# A nanobody against the ribosomal processing protease Prp

The starting design was a 119-residue nanobody modelled against a mostly helical surface of Prp, the ribosomal processing cysteine protease of Bacillota. All structures and binding outcomes here were computational estimates, and none was measured.

Target sequence: MIKVQIKRNNKYITQIKIKGHAQFGEYGKDLVCAGVSAVATGICNTLAKKGFLEEKKCAIILKNGNIMIDVYENDEVMQVILETLVISLESFTEDYHQYIKITYEEE

Starting nanobody: QVQLVESGGGLVQAGGSLRLSCAASGYTSSILVDGWYRQAPGKERELVAGIIVADGNTYYADSVKGRFTISRDNAKNTVYLQMNSLKPEDTAVYYCAALAWIPKPKIYWGQGTQVTVSS

Structure prediction before any mutation:
């Protein structure tokens, strides 16, 4: 099961954690895990290509099939990109809740 | 909104080769991931190979690594499974699958093609 934790401060995303993430699932070996991986990777690459990592506005940590995105300095374009990831992950939960669970935390 | 049609199954002797094809039609631009599953009698369906459309990264089950190759022709929206060095244990119905994500994530399935490997 993929577990997602989304932290917000007021309305802004401050952290996204995706755990149990592998390209084709850690335990399930299924296309849902691969789809989540493809979307998450694309968003992470977009953040990097837009310069947000180089500018130190956010950081991406990739370890043991886990992804953590930390926001250090907010940016309106970066928030749209992060919201796109959240919406994409939420859309998986509608029909595939046995493969992915999302929790939300307010800071 | 996506239809998948498999072809290429059949009977083959152990050590032989087969190439499966899966042609996608409909709203194919929303496909994120293609895969091949198989199901042997009395067993659960398992993902055998997969390919991420955007970057071409592939997955193989341990039981088929080095023998099977997944590939995709993006212009034809067709995914292939080249199966070499086939074993009787590879006997199963093989299903093409595609994860499309618009309007929401959904796995589409082909009808399946029988692969039988005789000893």
């Amino acid at each position: 099961m993929i577990k997602v934790q989304i932290k917000r401060n007021n309305k802004y995303i401050t952290q996204i954690k995706i755990k149990g993430h592998a390209q084709f699932g850690e335990y399930g070996k299924d296309l849902v895990c691969a789809g989540v991986s493809a979307v998450a990777t694309g968003i992470c690459n977009t953040l990097a290509k837009k310069g947000f990592l180089e500018e130190k506005k956010c950081a991406i940590i990739l370890k043991n099939g886990n992804i953590m995105i930390d926001v250090y300095e907010n940016d309106e374009v970066m928030q749209v990109i992060l919201e796109t990831l959240v919406i994409s992950l939420e859309s998986f939960t509608e029909d595939y809740h046995q493969y992915i669970k999302i929790t939300y935390e307010e800071e | 909104q996506v239809q998948l049609v498999e072809s290429g199954g059949g009977l083959v002797q152990a050590g032989g080769s087969l190439r499966l094809s899966c042609a996608a039609s409909g709203y194919t631009s929303s496909i994120l991931v293609d895969g091949w599953y198989r199901q042997a009698p009395g067993k659960e369906r398992e993902l055998v190979a997969g390919i991420i459309v955007a970057d071409g990264n592939t997955y193989y089950a341990d039981s088929v690594k080095g023998r099977f190759t997944i590939s995709r022709d993006n212009a034809k929206n067709t995914v292939y499974l080249q199966m070499n060095s086939l074993k009787p244990e590879d006997t199963a119905v093989y299903y093409c699958a595609a994860l499309a994500w618009i309007p929401k994530p959904k796995i589409y399935w082909g009808q399946g093609t029988q692969v039988t490997v005789s000893s």

Numbering runs sequentially along each chain, not by an antibody scheme, and residues belong to the binder unless marked as the target's.

Target L31 sat among V33 of CDR1, framework Y37, and L99 and I107 of CDR3. In CDR2, I52 and Y59 rested against target F24. CDR3 also covered target S88, S91, F92 and Y96, while K104 formed salt bridges with target E94 and D95. Each trial was compared with the parent sequence, the best design up to that point.

## CDR2 and the surroundings of target L31

In trial 1, Y59F ranked better and entered the parent sequence. The tyrosine had lain against target F24, whereas the phenylalanine met target Y27 and A34; I52 also lost touch with target F24. Removing the hydroxyl probably let the ring settle on a largely nonpolar patch.

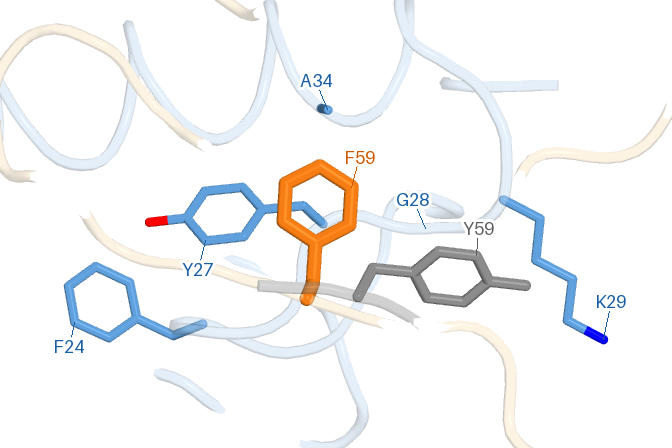
Y59F near target F24, Y27 and A34, with the old side chain gray, the new one orange and target residues blue. The close-ups each come from a single predicted structure, whose polar contacts are dashed; the text follows the consensus of the predictions, so the two can differ.

Trial 2 combined L32F, F59V, A97L and I107Y, and ranked far worse. In the parent sequence, L32 had touched target G35 and A38, and I107 target L31 and Y96. The variant could not be placed reliably, and no single change could be blamed.

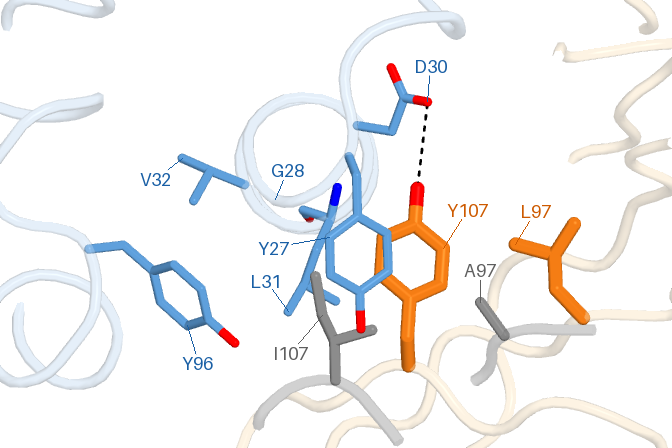
I107Y and A97L near target D30, L31, V32 and Y96.

F59R, in trial 3, was inferior by the score. Arginine gave up the ring's packing against target Y27 and A34 and found no lasting partner, suggesting that this patch suited a nonpolar side chain better than a charged one.

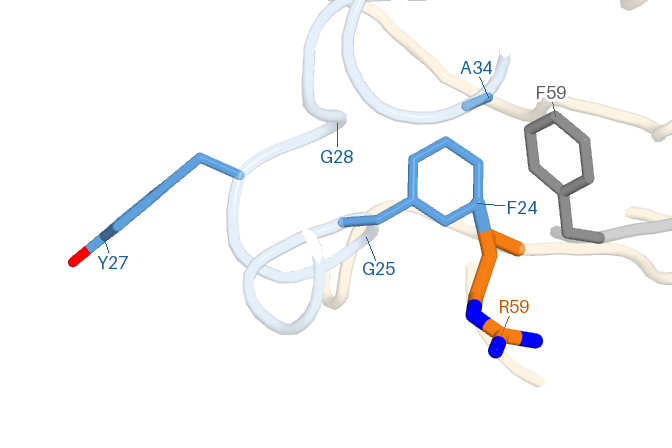
F59R near target F24, Y27 and A34.

Trial 4, A97E, was predicted to destabilize the complex greatly. Alanine had only grazed target L31; glutamate pressed against it, and W101 gained contact with target F92. The cost of burying a carboxylate beside a leucine probably outweighed the added packing.

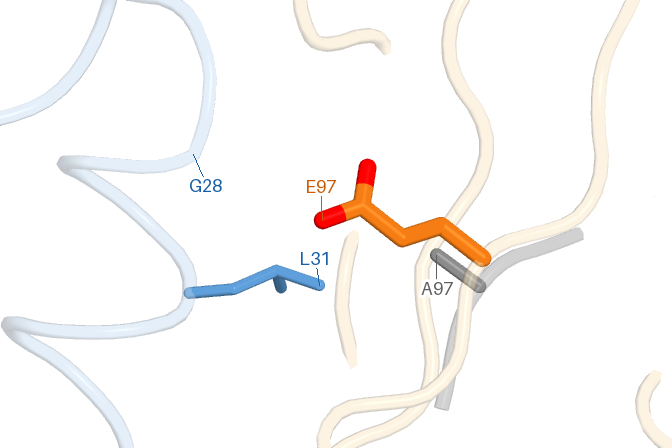
A97E beside target G28 and L31.

Together, F59I, A97M, L99K and P105Q ranked far worse in trial 5. L99 had bridged target L31 and F92, and P105 had rested on target S91, F92 and Y96. Polar replacements may have disrupted this packing, but no dependable model emerged, and the changes were not separated.

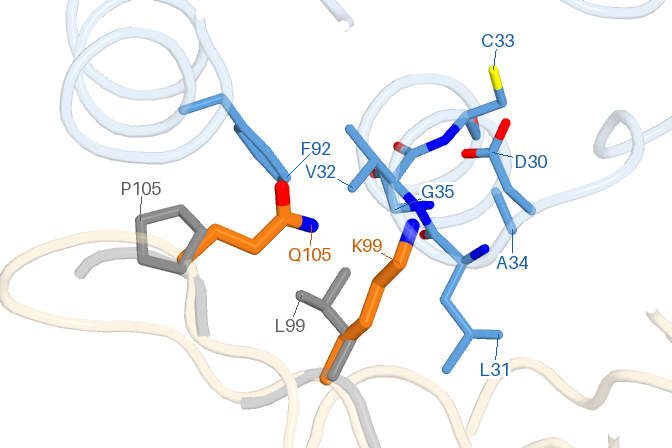
P105Q and L99K, overlaid on the parent sequence's pose, near target L31, V32 and F92.

Trial 6 made I52L, N57E, F59Y and P105L, and was far inferior by the score. I52, F59 and, marginally, N57 had all touched target Y27, but the variant's position was uncertain. F59Y undid the gain of trial 1 and may have contributed, though its share was unknown.

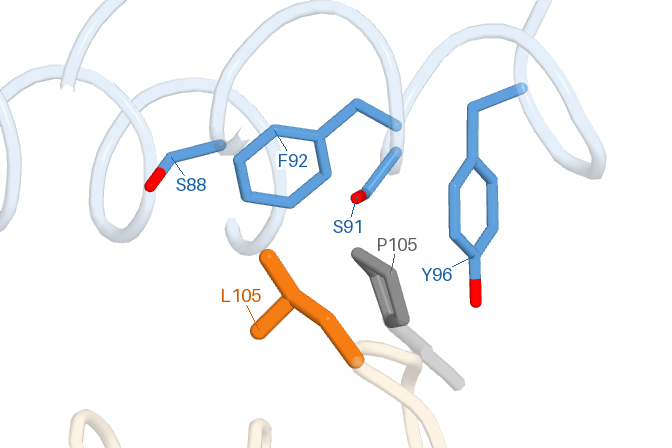
P105L near target S88, S91, F92 and Y96.

## CDR3 and the helix around target F92

In trial 7, K104Y ranked worse. A salt bridge to target D95 gave way to a glancing contact, although W101 picked up target F92. The lysine's positive charge seemed useful beside this acidic stretch.

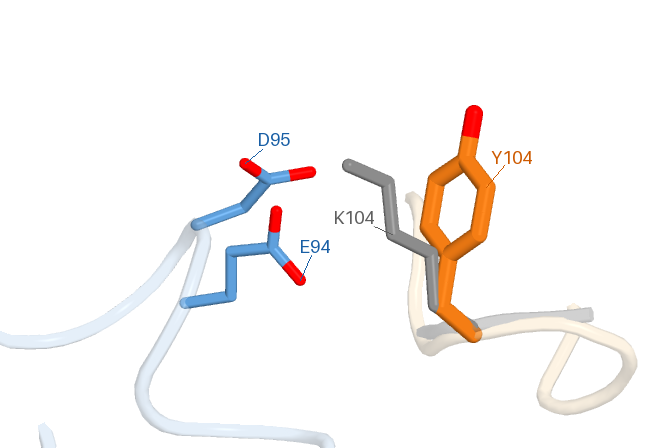
K104Y beside target E94 and D95.

W101F, in trial 8, was predicted to stabilize the complex and joined Y59F in the parent sequence. Tryptophan had contacted target V39 and S88, while phenylalanine contacted target S88 and F92. The smaller ring may have fitted more comfortably. Reaching target F92 was no guarantee of improvement, since W101 had also done so in trials 4 and 7.

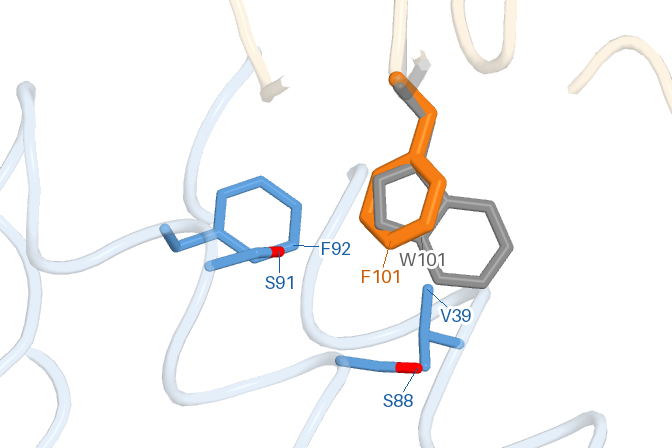
W101F among target V39, S88, S91 and F92.

Trial 9 made L99K alone, and it ranked far worse. Leucine had lain against target L31 and F92, whereas the lysine variant had no trustworthy placement. A charge was probably costly between those hydrophobic side chains, and this change might have sufficed to spoil trial 5.

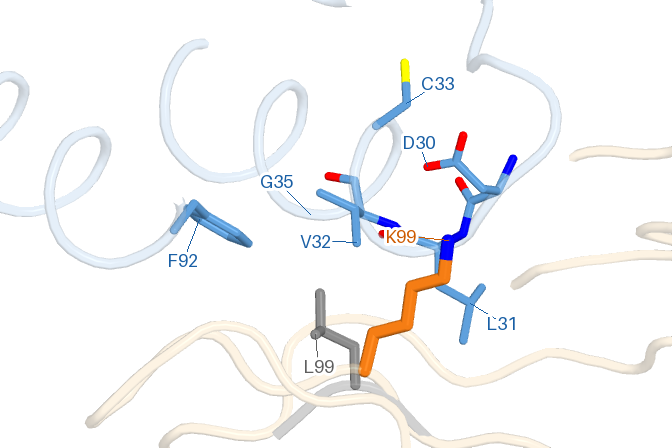
L99K, overlaid on the parent sequence's pose, near target L31, V32 and F92.

With L99F, trial 10 was inferior by the score. The ring kept the leucine's partners and added target V32, G35 and Y96, while L47 gained target L31. However, I52 lost target Y27 and A38, and K104 lost its salt bridge to target E94. The extra bulk may have shifted the nanobody, gaining contact in the centre at the expense of the edges.

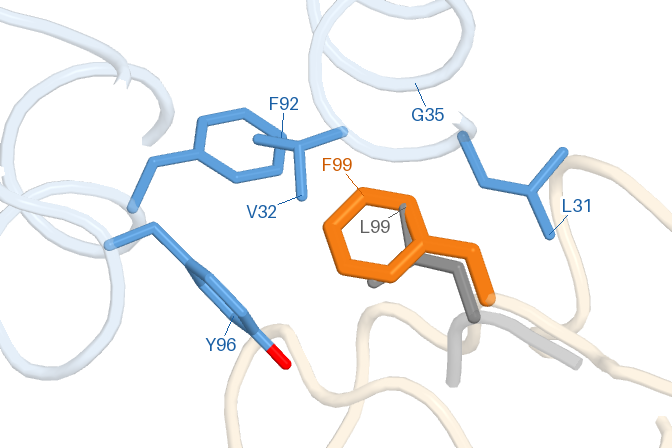
L99F among target L31, V32, G35, F92 and Y96.

## Positions facing target L31 to A38

I52T ranked about the same in trial 11 and was not kept. Isoleucine had touched target Y27 and A38; threonine held no persistent contact, and L32 lost target G35. That packing apparently contributed little in this setting.

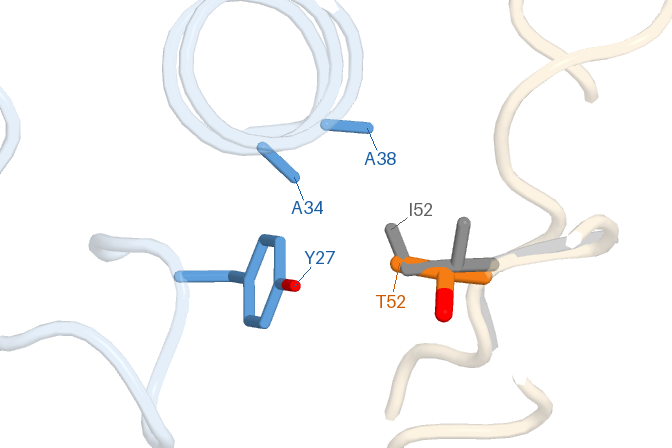
I52T near target Y27, A34 and A38.

Trial 12, L99Y, was predicted to destabilize the complex severely. The leucine's fit against target L31 and F92 gave way to an uncertain arrangement. Tyrosine added a hydroxyl to the bulk of phenylalanine, and burying that polar group could explain the larger setback.

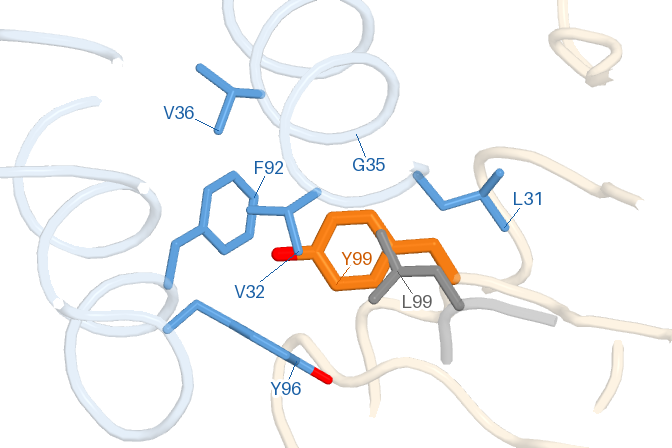
L99Y near target L31, V32, G35, F92 and Y96.

In trial 13, L99S ranked far worse, and the model gave no reliable binding position. Serine was probably too short and too polar to replace leucine between target L31 and F92, so avoiding bulk was not enough.

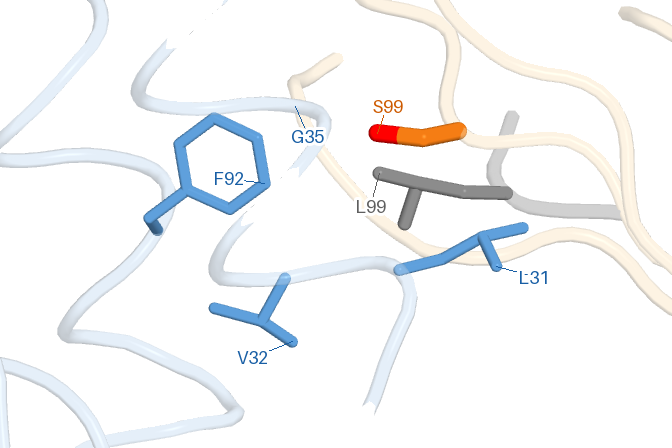
L99S near target L31, V32, G35 and F92.

## The loops around target D30 and A34

Trial 14 combined D34M, I52F, P103G and I107K, and was superior by the score, so all four entered the parent sequence. K107 preserved the backbone hydrogen bond to target Y96, but traded side-chain packing there for target D30 and V32, with a salt bridge to that aspartate. F52 met target A34 and A38, where isoleucine had met target Y27 and A38. M34, like D34 before it, only brushed target L31, and G103 came lightly against target S91, where proline had made no regular contact.

Elsewhere, Y37 gained a hydrogen bond to target D30, L47 reached target L31, and L99 reached target V32. L32 lost target G35, V33 lost target L31, and K104 lost its salt bridge to target E94. The new charge pair was a plausible contributor, but no variant isolated any of these changes.

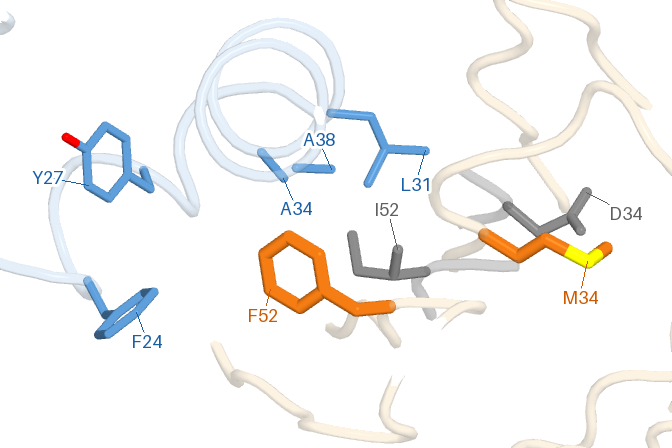
I52F and D34M near target Y27, L31, A34 and A38.

F59M, in trial 15, left the ranking essentially unchanged and was not adopted. Phenylalanine had by now been resting on target L31 and A34, and methionine lay along target F24, Y27 and A34. V33 regained target L31, while K107 lost target V32. A flexible nonpolar chain appeared to serve as well as the ring.

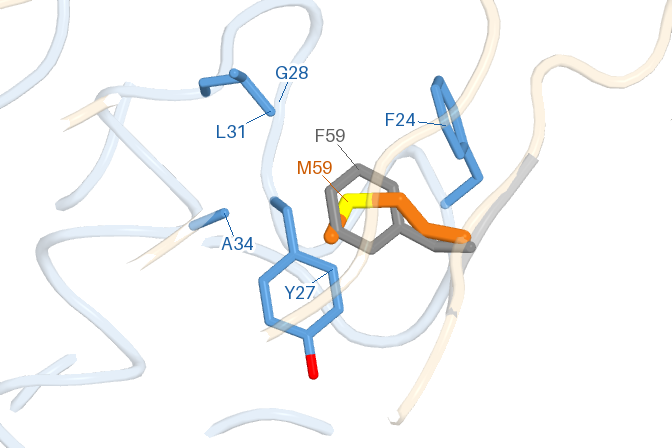
F59M near target F24, Y27, L31 and A34.

Trial 16 introduced G35D, F59W, A97F and P105H into the binder, and ranked far worse. Binder G35 and A97 had both skimmed target L31, so added charge or bulk there may have been hard to accommodate. With several changes and no credible pose, the cause remained unresolved.

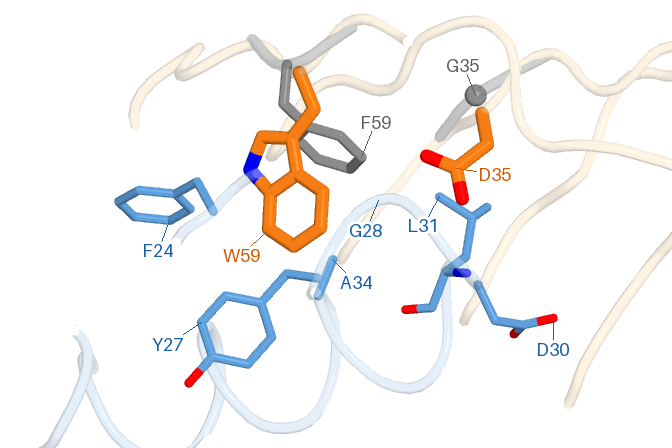
F59W and G35D, overlaid on the parent sequence's pose, near target F24, Y27, L31 and A34.

## The interface as a whole

The best design came from trial 14 and ranked far better than the start, with a confidently predicted interface. It carried D34M, I52F, Y59F, W101F, P103G and I107K.

Final nanobody: QVQLVESGGGLVQAGGSLRLSCAASGYTSSILVMGWYRQAPGKERELVAGIFVADGNTFYADSVKGRFTISRDNAKNTVYLQMNSLKPEDTAVYYCAALAFIGKPKKYWGQGTQVTVSS

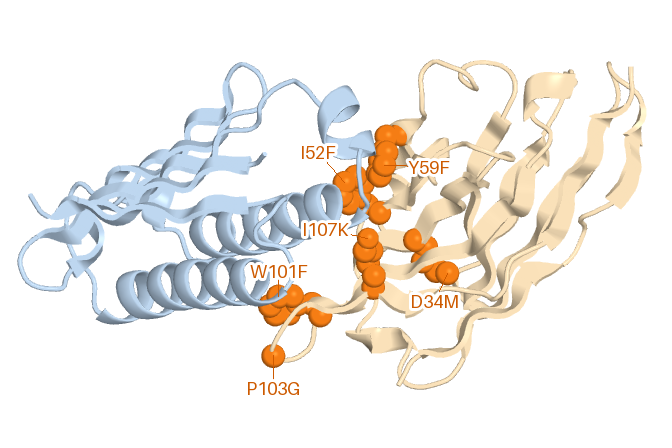
The final complex, with the target pale blue, the binder pale orange and side chains that differ from the start as orange spheres.

The predictions favored a hydrophobic centre of the right size around target L31 and F92. Leucine at 99 outranked every replacement tried, phenylalanine outranked tryptophan at 101, and position 59 preferred nonpolar phenylalanine or methionine. Y37 and L47 also held target L31 but were never varied, and P105, against target F92 and Y96, was changed only in combinations. Position 52 appeared more tolerant.

At the acidic edges, the predictions favored lysine over tyrosine at 104, although its salt bridges were not among the final design's main contacts. Lysine at 107, facing target D30, had support only as part of a group. The changes to avoid, by these predictions, were charged, small polar or aromatic residues at 99, glutamate at 97 and arginine at 59.